# Substitutions in a nanobody against DNA primase

Target, DNA primase from Bacteroidota (possibly a single domain): MKRIIIDHSKVTDEILNIIMEDYPDGYTDRDVLKFKNHKGELIEALEIKLGEDIYLVKVGTKLDKAIDNFVEENEDEDNEPADDLEVDEDLLKGEDSDDDED

Starting nanobody, numbered sequentially along the chain: QVQLQESGGGLVAAGGSLRLSCAASGNIDSIYNIGWYRQAPGKERELVASITTRGSIDYADSVKGRFTISRDNAKNTVYLAMASLKPEDTAVYYCAALGYGYEEVDLDRPEDYDYWGQGTQVTVSS

Co-folded model of the target and the binder:
């Protein structure tokens, strides 16, 4: 049994599916592990069990966006044509390109 | 730094029961997993049971149904309740703790654990 700490960039669709199964209404602060790494940095993560292994998935706005996109993509593909994917993609790009950083 | 102190070992007749305690102190918020390992004379140290901060539990096959691991977060103490003890359970029992420092660890490998207690002897007489 391995325990692996990952951030949003390593989250797969398989992990997102398990997040949706484990937290169908979304996760809350009570679900989040809070700890310090060797560098003294505060890390916040969700514990996800995938097969025999445990993943600690770092939480944050990027994970939240990945979850939201995954939810929208599955709902839209079930009910709507491919054109909606383009609309969703445009909306996502607008949100992701936040000019606030500039 | 984390310090681990085992207690509750001793001599017990076969079929008897014993409860081990592992009290953790120091930087306990840095601990993800606490496990019990044992080492019999002439054998390698082996996992007995472990429990994560979220309460996920793992047992060695040889102790399933006889041993129970539990955690008291208020006392920062992990317990190993041992029932139906056999002479084969005779060993030094070690408490070990694993933190969050490494991104990938194996919870079943003693080499991946950061902190160890001094051990407590359990002797089961026939």
């Amino acid at each position: 049994m391995k325990r692996i700490i990952i951030d949003h960039s390593k989250v797969t669709d398989e992990i997102l599916n398990i997040i949706m199964e484990d937290y169908p209404d979304g996760y809350t602060d009570r679900d989040v592990l809070k700890f310090k790494n060797h560098k003294g940095e505060l890390i916040e993560a969700l514990e996800i069990k995938l097969g025999e292994d445990i993943y600690l998935v770092k939480v944050g706005t990027k994970l939240d966006k990945a979850i939201d996109n995954f939810v929208e993509e599955n709902e839209d593909e079930d009910n709507e044509p491919a054109d909606d994917l383009e609309v969703d993609e445009d909306l996502l790009k607008g949100e992701d390109s936040d000019d606030d950083e500039d | 730094q984390v310090q681990l102190q085992e207690s509750g070992g001793g001599l017990v007749a076969a079929g008897g029961s014993l409860r081990l305690s592992c009290a953790a102190s120091g930087n306990i918020d840095s601990i993800y997993n606490i496990g019990w390992y044992r080492q019999a004379p002439g054998k390698e140290r082996e996992l007995v049971a472990s429990i994560t901060t979220r309460g996920s539990i793992d047992y060695a096959d040889s102790v399933k149904g006889r041993f129970t691991i539990s955690r008291d977060n208020a006392k920062n103490t992990v317990y190993l309740a041992m029932a139906s003890l056999k002479p084969e359970d005779t060993a030094v029992y070690y408490c070990a703790a694993l933190g969050y420092g490494y991104e990938e660890v194996d919870l079943d490998r003693p080499e991946d654990y950061d902190y160890w207690g001094q051990g407590t002897q359990v002797t089961v007489s026939s």

All structures and effects on binding were computed, not measured.

## Round 1: L107I

Binder Leu107, in CDR3, formed a backbone hydrogen bond with target Met1 and lay against Met1 and Arg3. In silico, L107I lowered affinity, so the starting design remained the baseline, the best design so far. The variant could not be placed reliably on the target. Isoleucine branches next to the backbone, which may have suited this spot poorly.

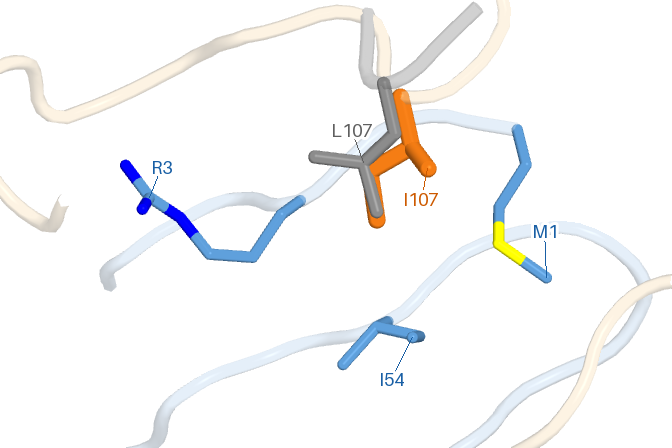
L107I beside target Met1, Arg3 and Ile54, with the old side chain gray, the new one orange and target residues blue. In every panel, a dashed line is a polar contact in that particular model; a bond that most other predictions lack is treated as absent in the text.

## Round 2: Y102A and E103D

In CDR3, the backbone of Tyr102 hydrogen-bonded to target Arg3, and that of Glu103 to the backbone of target Ile5. Predicted affinity improved with the pair, which became the new baseline. Ala102 and Asp103 kept both bonds, suggesting that the larger side chains were dispensable. The contacts explained neither the gain nor which substitution supplied it.

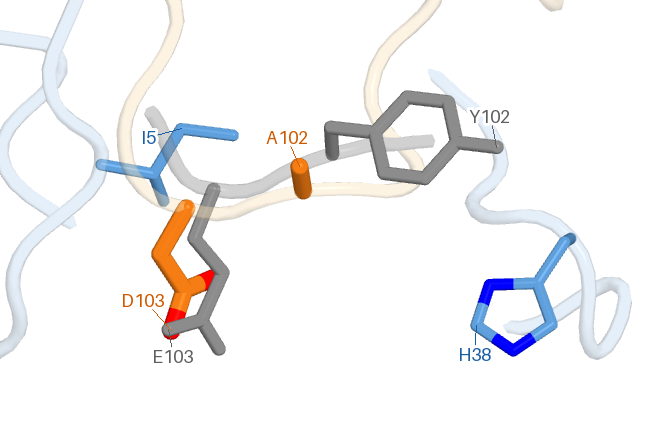
Y102A and E103D with target Ile5 and His38.

## Round 3: Y100L, E104S and V105L

In CDR3, Tyr100 rested on target Ile5, Leu33, Phe35 and Leu56. Glu104 touched target Lys2 and Ile4 and formed a salt bridge with the lysine, while Val105 lay against target Arg3 and paired with its backbone. By the model's reckoning, the variant was a far weaker binder than the baseline. No dependable binding mode emerged. Losing the aromatic ring or the salt bridge could have been responsible, but the three effects were inseparable.

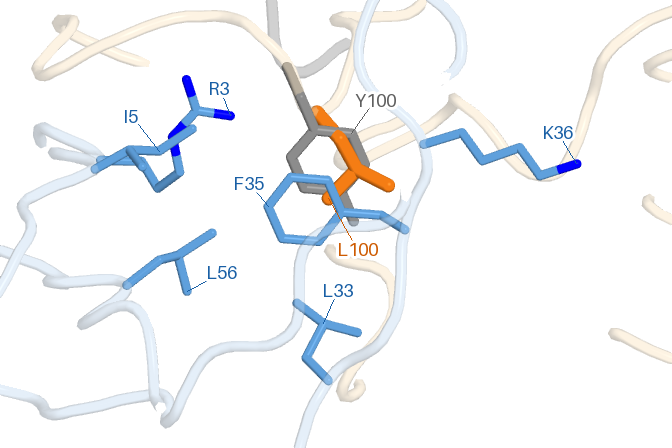
Y100L, overlaid on the baseline pose, with target Arg3, Ile5, Leu33, Phe35, Lys36 and Leu56.

## Round 4: G99P and G101Y

In CDR3, the Gly99 backbone hydrogen-bonded to target Arg3, and Gly101 grazed target His38. The calculations indicated that the pair should lower affinity, and it was dropped. Tyr101 settled against His38, but Pro99 lost the bond and only brushed Arg3. Proline restricts the backbone and lacks an amide hydrogen, so its cost may have outweighed the added contact.

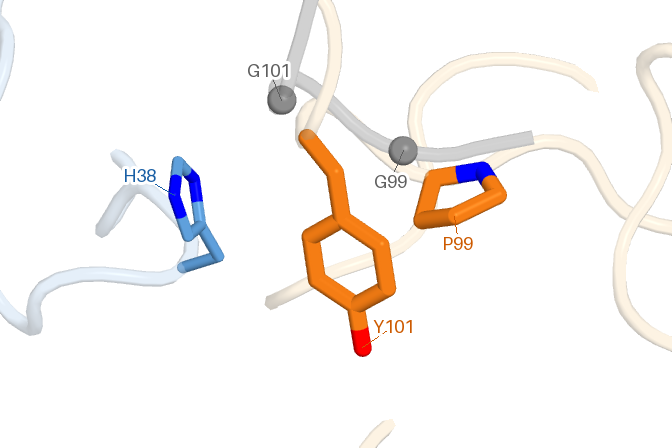
G99P and G101Y with target His38.

## Round 5: G101S and D108V

Binder Gly101 had little contact with target His38, while Asp108, also in CDR3, hydrogen-bonded to the backbone of target Met1. Computed affinity fell far below the baseline. The variant's position on the target was uncertain. Valine's side chain cannot replace aspartate's hydrogen bond, a plausible cause, although the serine may have contributed.

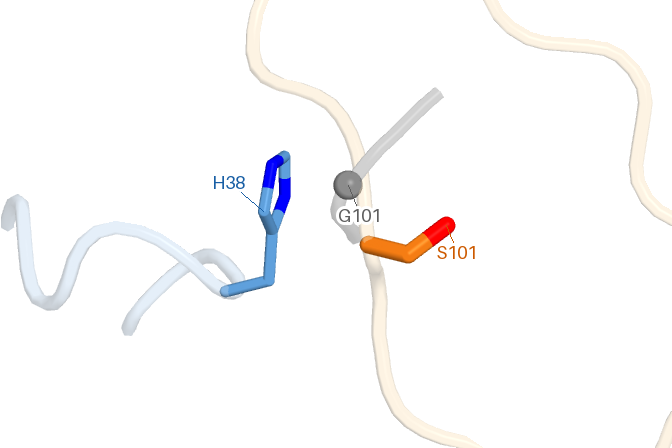
G101S near target His38.

## Round 6: D29E, T53H and G101Q

Asp29 in CDR1 skimmed target Phe35 and Lys36, Thr53 in CDR2 leaned on target Leu33, and Gly101 in CDR3 grazed target His38. The model rated this variant about as good a binder as the baseline, which was retained. Glu29 made no lasting contact, His53 still met Leu33, and Gln101 hardly reached His38. The interface had changed little, which fitted the result.

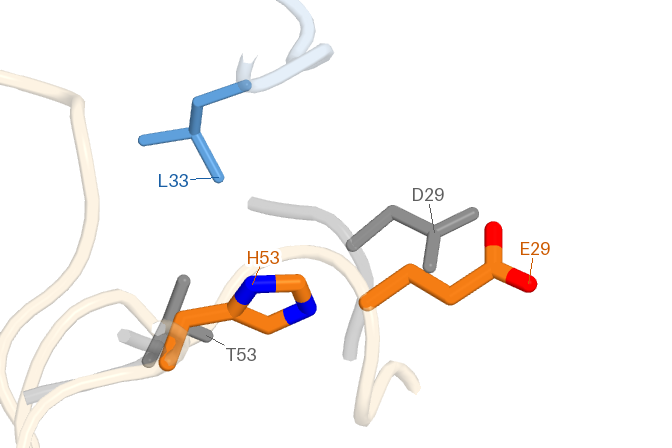
D29E and T53H with target Leu33.

## Round 7: Y100Q

Binder Tyr100 covered the hydrophobic patch of target Ile5, Leu33, Phe35 and Leu56. In silico, Y100Q lowered affinity sharply and left no credible pose. This single substitution isolated the importance of Tyr100. Polar, flexible glutamine was probably a poor replacement for a broad ring on a nonpolar surface, and the leucine variant in round 3 was consistent with a need for that ring.

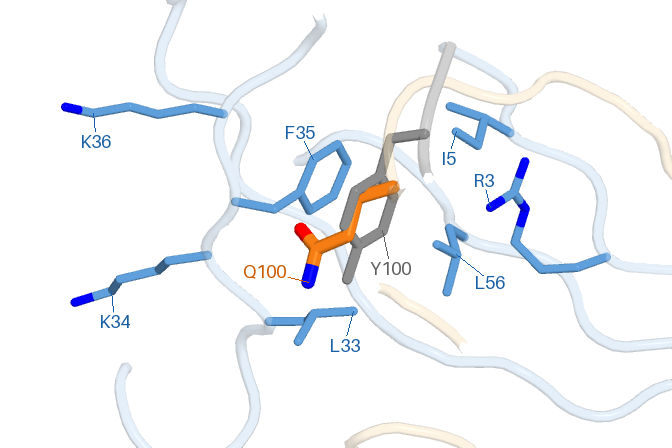
Y100Q, overlaid on the baseline pose, with target residues including Ile5, Leu33, Phe35 and Leu56.

## Round 8: L107F

Binder Leu107 still paired with the backbone of target Met1 and contacted Met1 and Arg3. Predicted affinity improved with L107F, and it was carried forward. Phe107 preserved these interactions, and Asp58 in the binder's CDR2 gained contact with Met1. A flat ring may have fitted the methionine and arginine side chains better, while avoiding isoleucine's branch next to the backbone.

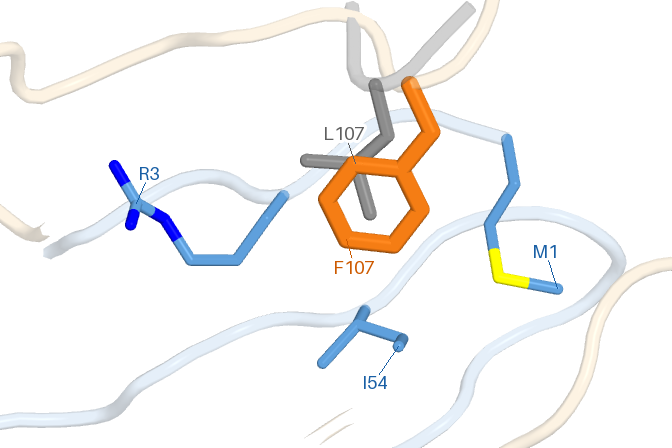
L107F with target Met1, Arg3 and Ile54.

## Round 9: D103M and D106I

In CDR3, Asp103 shared a backbone hydrogen bond with target Ile5, and Asp106 lay against target Lys2. By the model's reckoning, the double variant bound far more weakly than the baseline. Its pose was unresolved. Removing two negative charges from a loop running alongside target Lys2 and Arg3 may have cost electrostatic attraction, though neither substitution was tested alone.

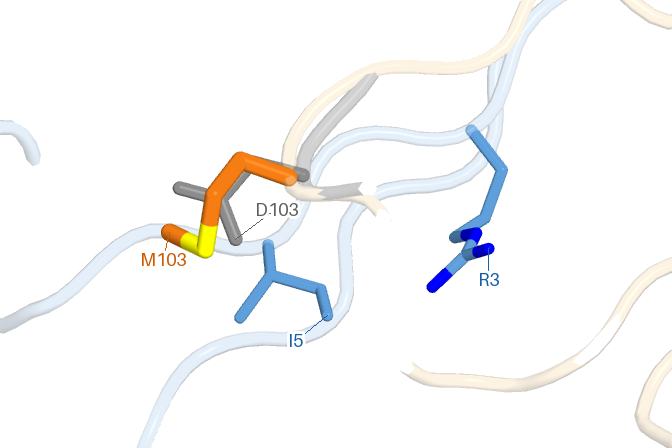
D103M with target Arg3 and Ile5.

## Round 10: F107W

Binder Phe107 sat against target Met1 and Arg3, with a backbone bond to Met1. The calculations pointed to much lower affinity for F107W, so phenylalanine stayed. Trp107 kept those contacts and also reached target Ile54, so the contacts did not account for the drop. The larger indole may have exceeded the room that accommodated leucine and phenylalanine.

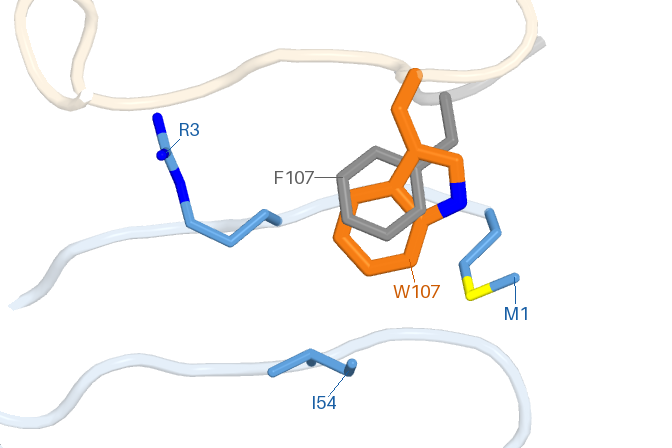
F107W with target Met1, Arg3 and Ile54.

## Round 11: Y32I

Tyr32 in CDR1 nestled against target Arg3, Leu33 and Leu56 and hydrogen-bonded to target Glu47. Predicted affinity was greatly diminished by Y32I. The model found no convincing arrangement of the complex. Isoleucine is hydrophobic but lacks tyrosine's reach, flat face and hydroxyl, so it probably could not serve both the nonpolar residues and the glutamate.

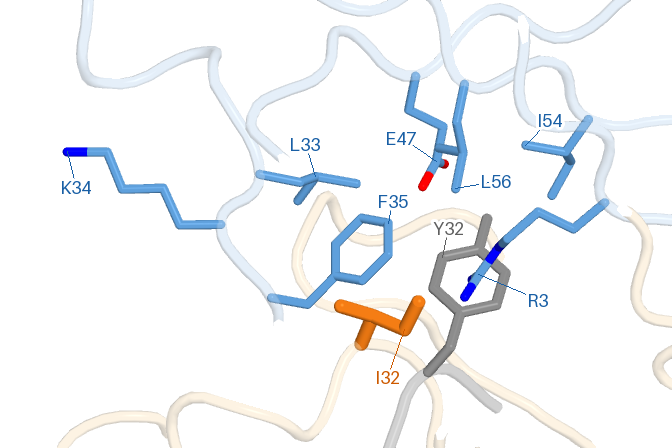
Y32I with target residues including Arg3, Leu33, Glu47 and Leu56.

## Round 12: Y32F and D106F

Binder Tyr32 linked the target's Arg3, Leu33 and Leu56 surface to Glu47, and binder Asp106 adjoined target Lys2. The model judged this variant a far weaker binder than the baseline. Phe32 touched Arg3, Ile54 and Leu56 but lost Leu33 and the Glu47 hydrogen bond. Phe106 still met Lys2, now without an opposing charge. Either lost polar interaction could have mattered.

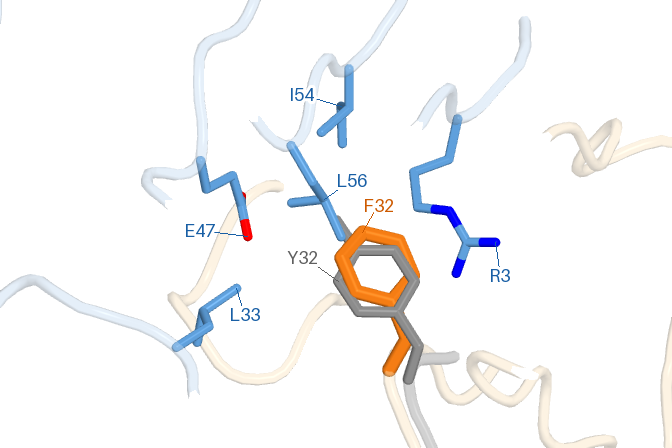
Y32F with target Arg3, Leu33, Glu47, Ile54 and Leu56.

## Round 13: Y32I, L98I and V105A

Binder Tyr32 contacted target Arg3, Leu33, Glu47 and Leu56. In CDR3, Leu98 brushed target Arg3, while Val105 rested on it and paired with its backbone. In silico, the three substitutions lowered affinity steeply, with no trustworthy pose. Y32I had done the same alone, so the round revealed little about the other two.

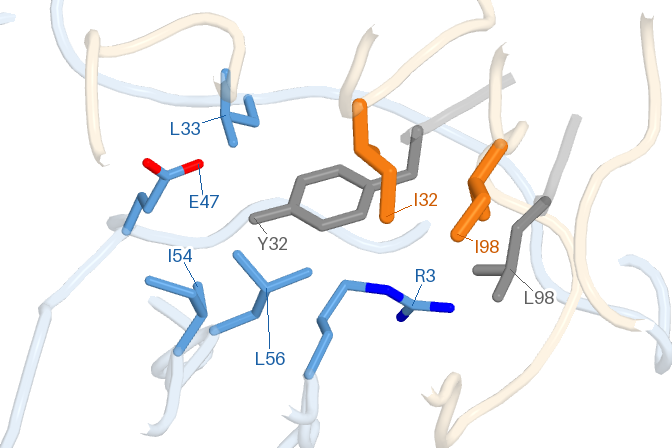
Y32I and L98I with target Arg3, Leu33, Glu47, Ile54 and Leu56.

## Round 14: I57D

Ile57 in CDR2 made only glancing contact with target Met1. Predicted affinity was essentially retained with I57D, and the baseline stood. Asp57 had no persistent target partner. The position presumably lay too far toward the edge of the interface for its charge to matter much.

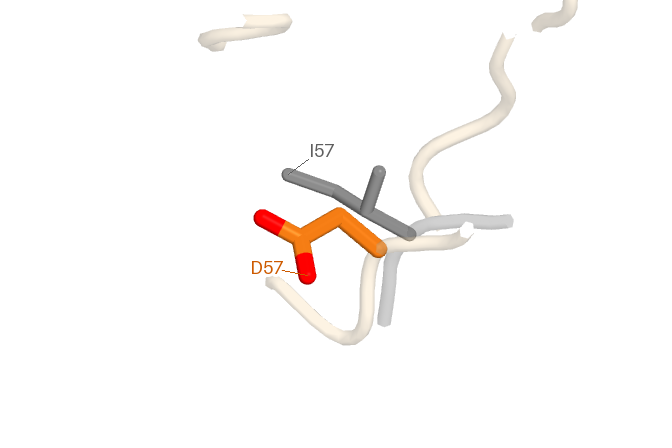
I57D, with no target residue close enough to be drawn.

## Round 15: Y32F and Y100I

Binder Tyr32 hydrogen-bonded to target Glu47 and touched Arg3, Leu33 and Leu56, while binder Tyr100 lay on target Phe35 and Leu56. By the model's reckoning, this variant bound far more weakly than the baseline. It could not be positioned with any certainty. The hydroxyl at 32 and the ring at 100 went together, and earlier rounds made either loss a plausible cause.

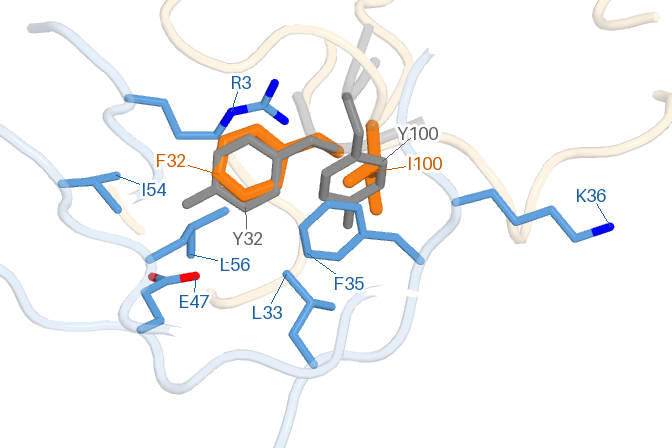
Y32F and Y100I with target residues including Arg3, Leu33, Phe35, Glu47 and Leu56.

## Round 16: I34T, S56I and G101L

Ile34 in CDR1 had no regular target contact, Ser56 in CDR2 hydrogen-bonded to target Glu47, and Gly101 in CDR3 grazed target His38. The calculations indicated higher affinity, and all three substitutions entered the baseline.

Thr34 remained off the interface. Binder Ile56 gave up the hydrogen bond but fitted against target Met1, Glu47, Lys49 and Ile54. Leu101 pressed against His38, and binder Tyr32 added close contact with Glu47. Broader nonpolar contact probably outweighed the lost bond, since even glutamate and lysine offer hydrocarbon stems. No substitution could be credited individually.

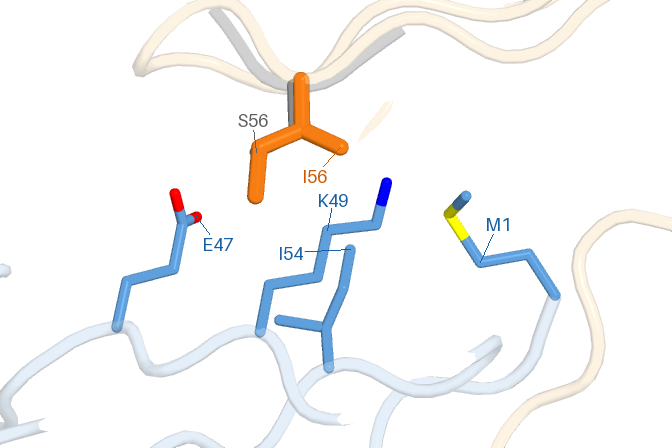
S56I with target Met1, Glu47, Lys49 and Ile54.

## Round 17: Y32R

Binder Tyr32 now fitted against target Arg3, Leu33, Glu47 and Leu56, still hydrogen-bonding to Glu47. Computed affinity fell far below the baseline with Y32R. No reliable complex was obtained. Arginine could in principle pair with Glu47, but it also brought positive charge near Arg3. Like the other replacements here, it lacked the combination of ring and hydroxyl that the site appeared to prefer.

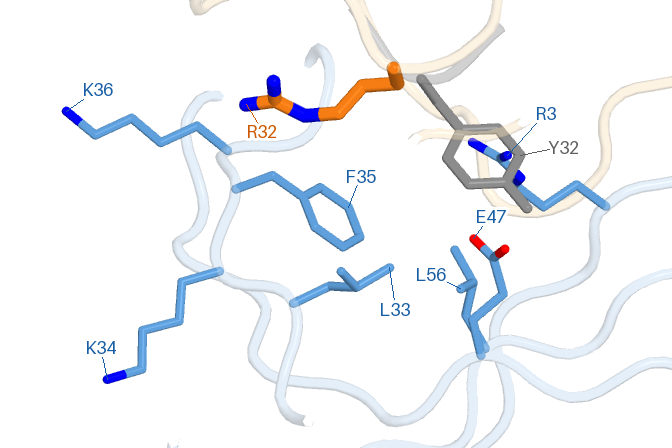
Y32R with target residues including Arg3, Leu33, Glu47 and Leu56.

## The final design

The best design came from round 16 and carried I34T, S56I, G101L, Y102A, E103D and L107F. It was predicted to bind far better than the starting nanobody, with a confidently modelled interface.

Final sequence: QVQLQESGGGLVAAGGSLRLSCAASGNIDSIYNTGWYRQAPGKERELVASITTRGIIDYADSVKGRFTISRDNAKNTVYLAMASLKPEDTAVYYCAALGYLADEVDFDRPEDYDYWGQGTQVTVSS

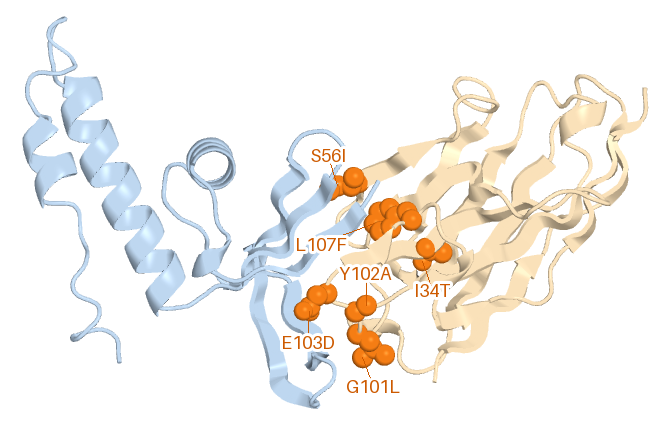
The final complex, with the target pale blue, the binder pale orange and side chains differing from the start as orange spheres.

## What this target wants from a binder

The predictions favored a CDR3 running along the target's N-terminal segment. Binder residues 103, 105 and 107 paired with the backbones of target Ile5, Arg3 and Met1, respectively. The backbones of binder Gly99 and Ala102 also bonded to Arg3, and Asp108 to the Met1 backbone. Acidic side chains appeared to suit this stretch, notably binder Glu104 and Asp106 beside target Lys2, although their charges were removed only alongside other substitutions.

Two binder tyrosines appeared central: Tyr32, with its ring on target Arg3, Leu33 and Leu56 and its hydrogen bond to Glu47, and Tyr100, covering target Phe35 and Leu56. At binder position 107, the predictions favored phenylalanine, which finally contacted target Met1, Arg3 and Ile54. As part of a combined change, they also favored hydrophobic side chains at binder 56, near target Met1 and Ile54, and at binder 101, against target His38. Binder Arg54, never varied, contacted target Asp31, Leu33 and Glu47, while positions 29, 53 and 57 seemed tolerant of the changes tried.

The predictions argued against replacing either tyrosine or putting isoleucine or tryptophan at 107. Less conclusively, they disfavored proline at 99 and stripping the acidic residues from CDR3.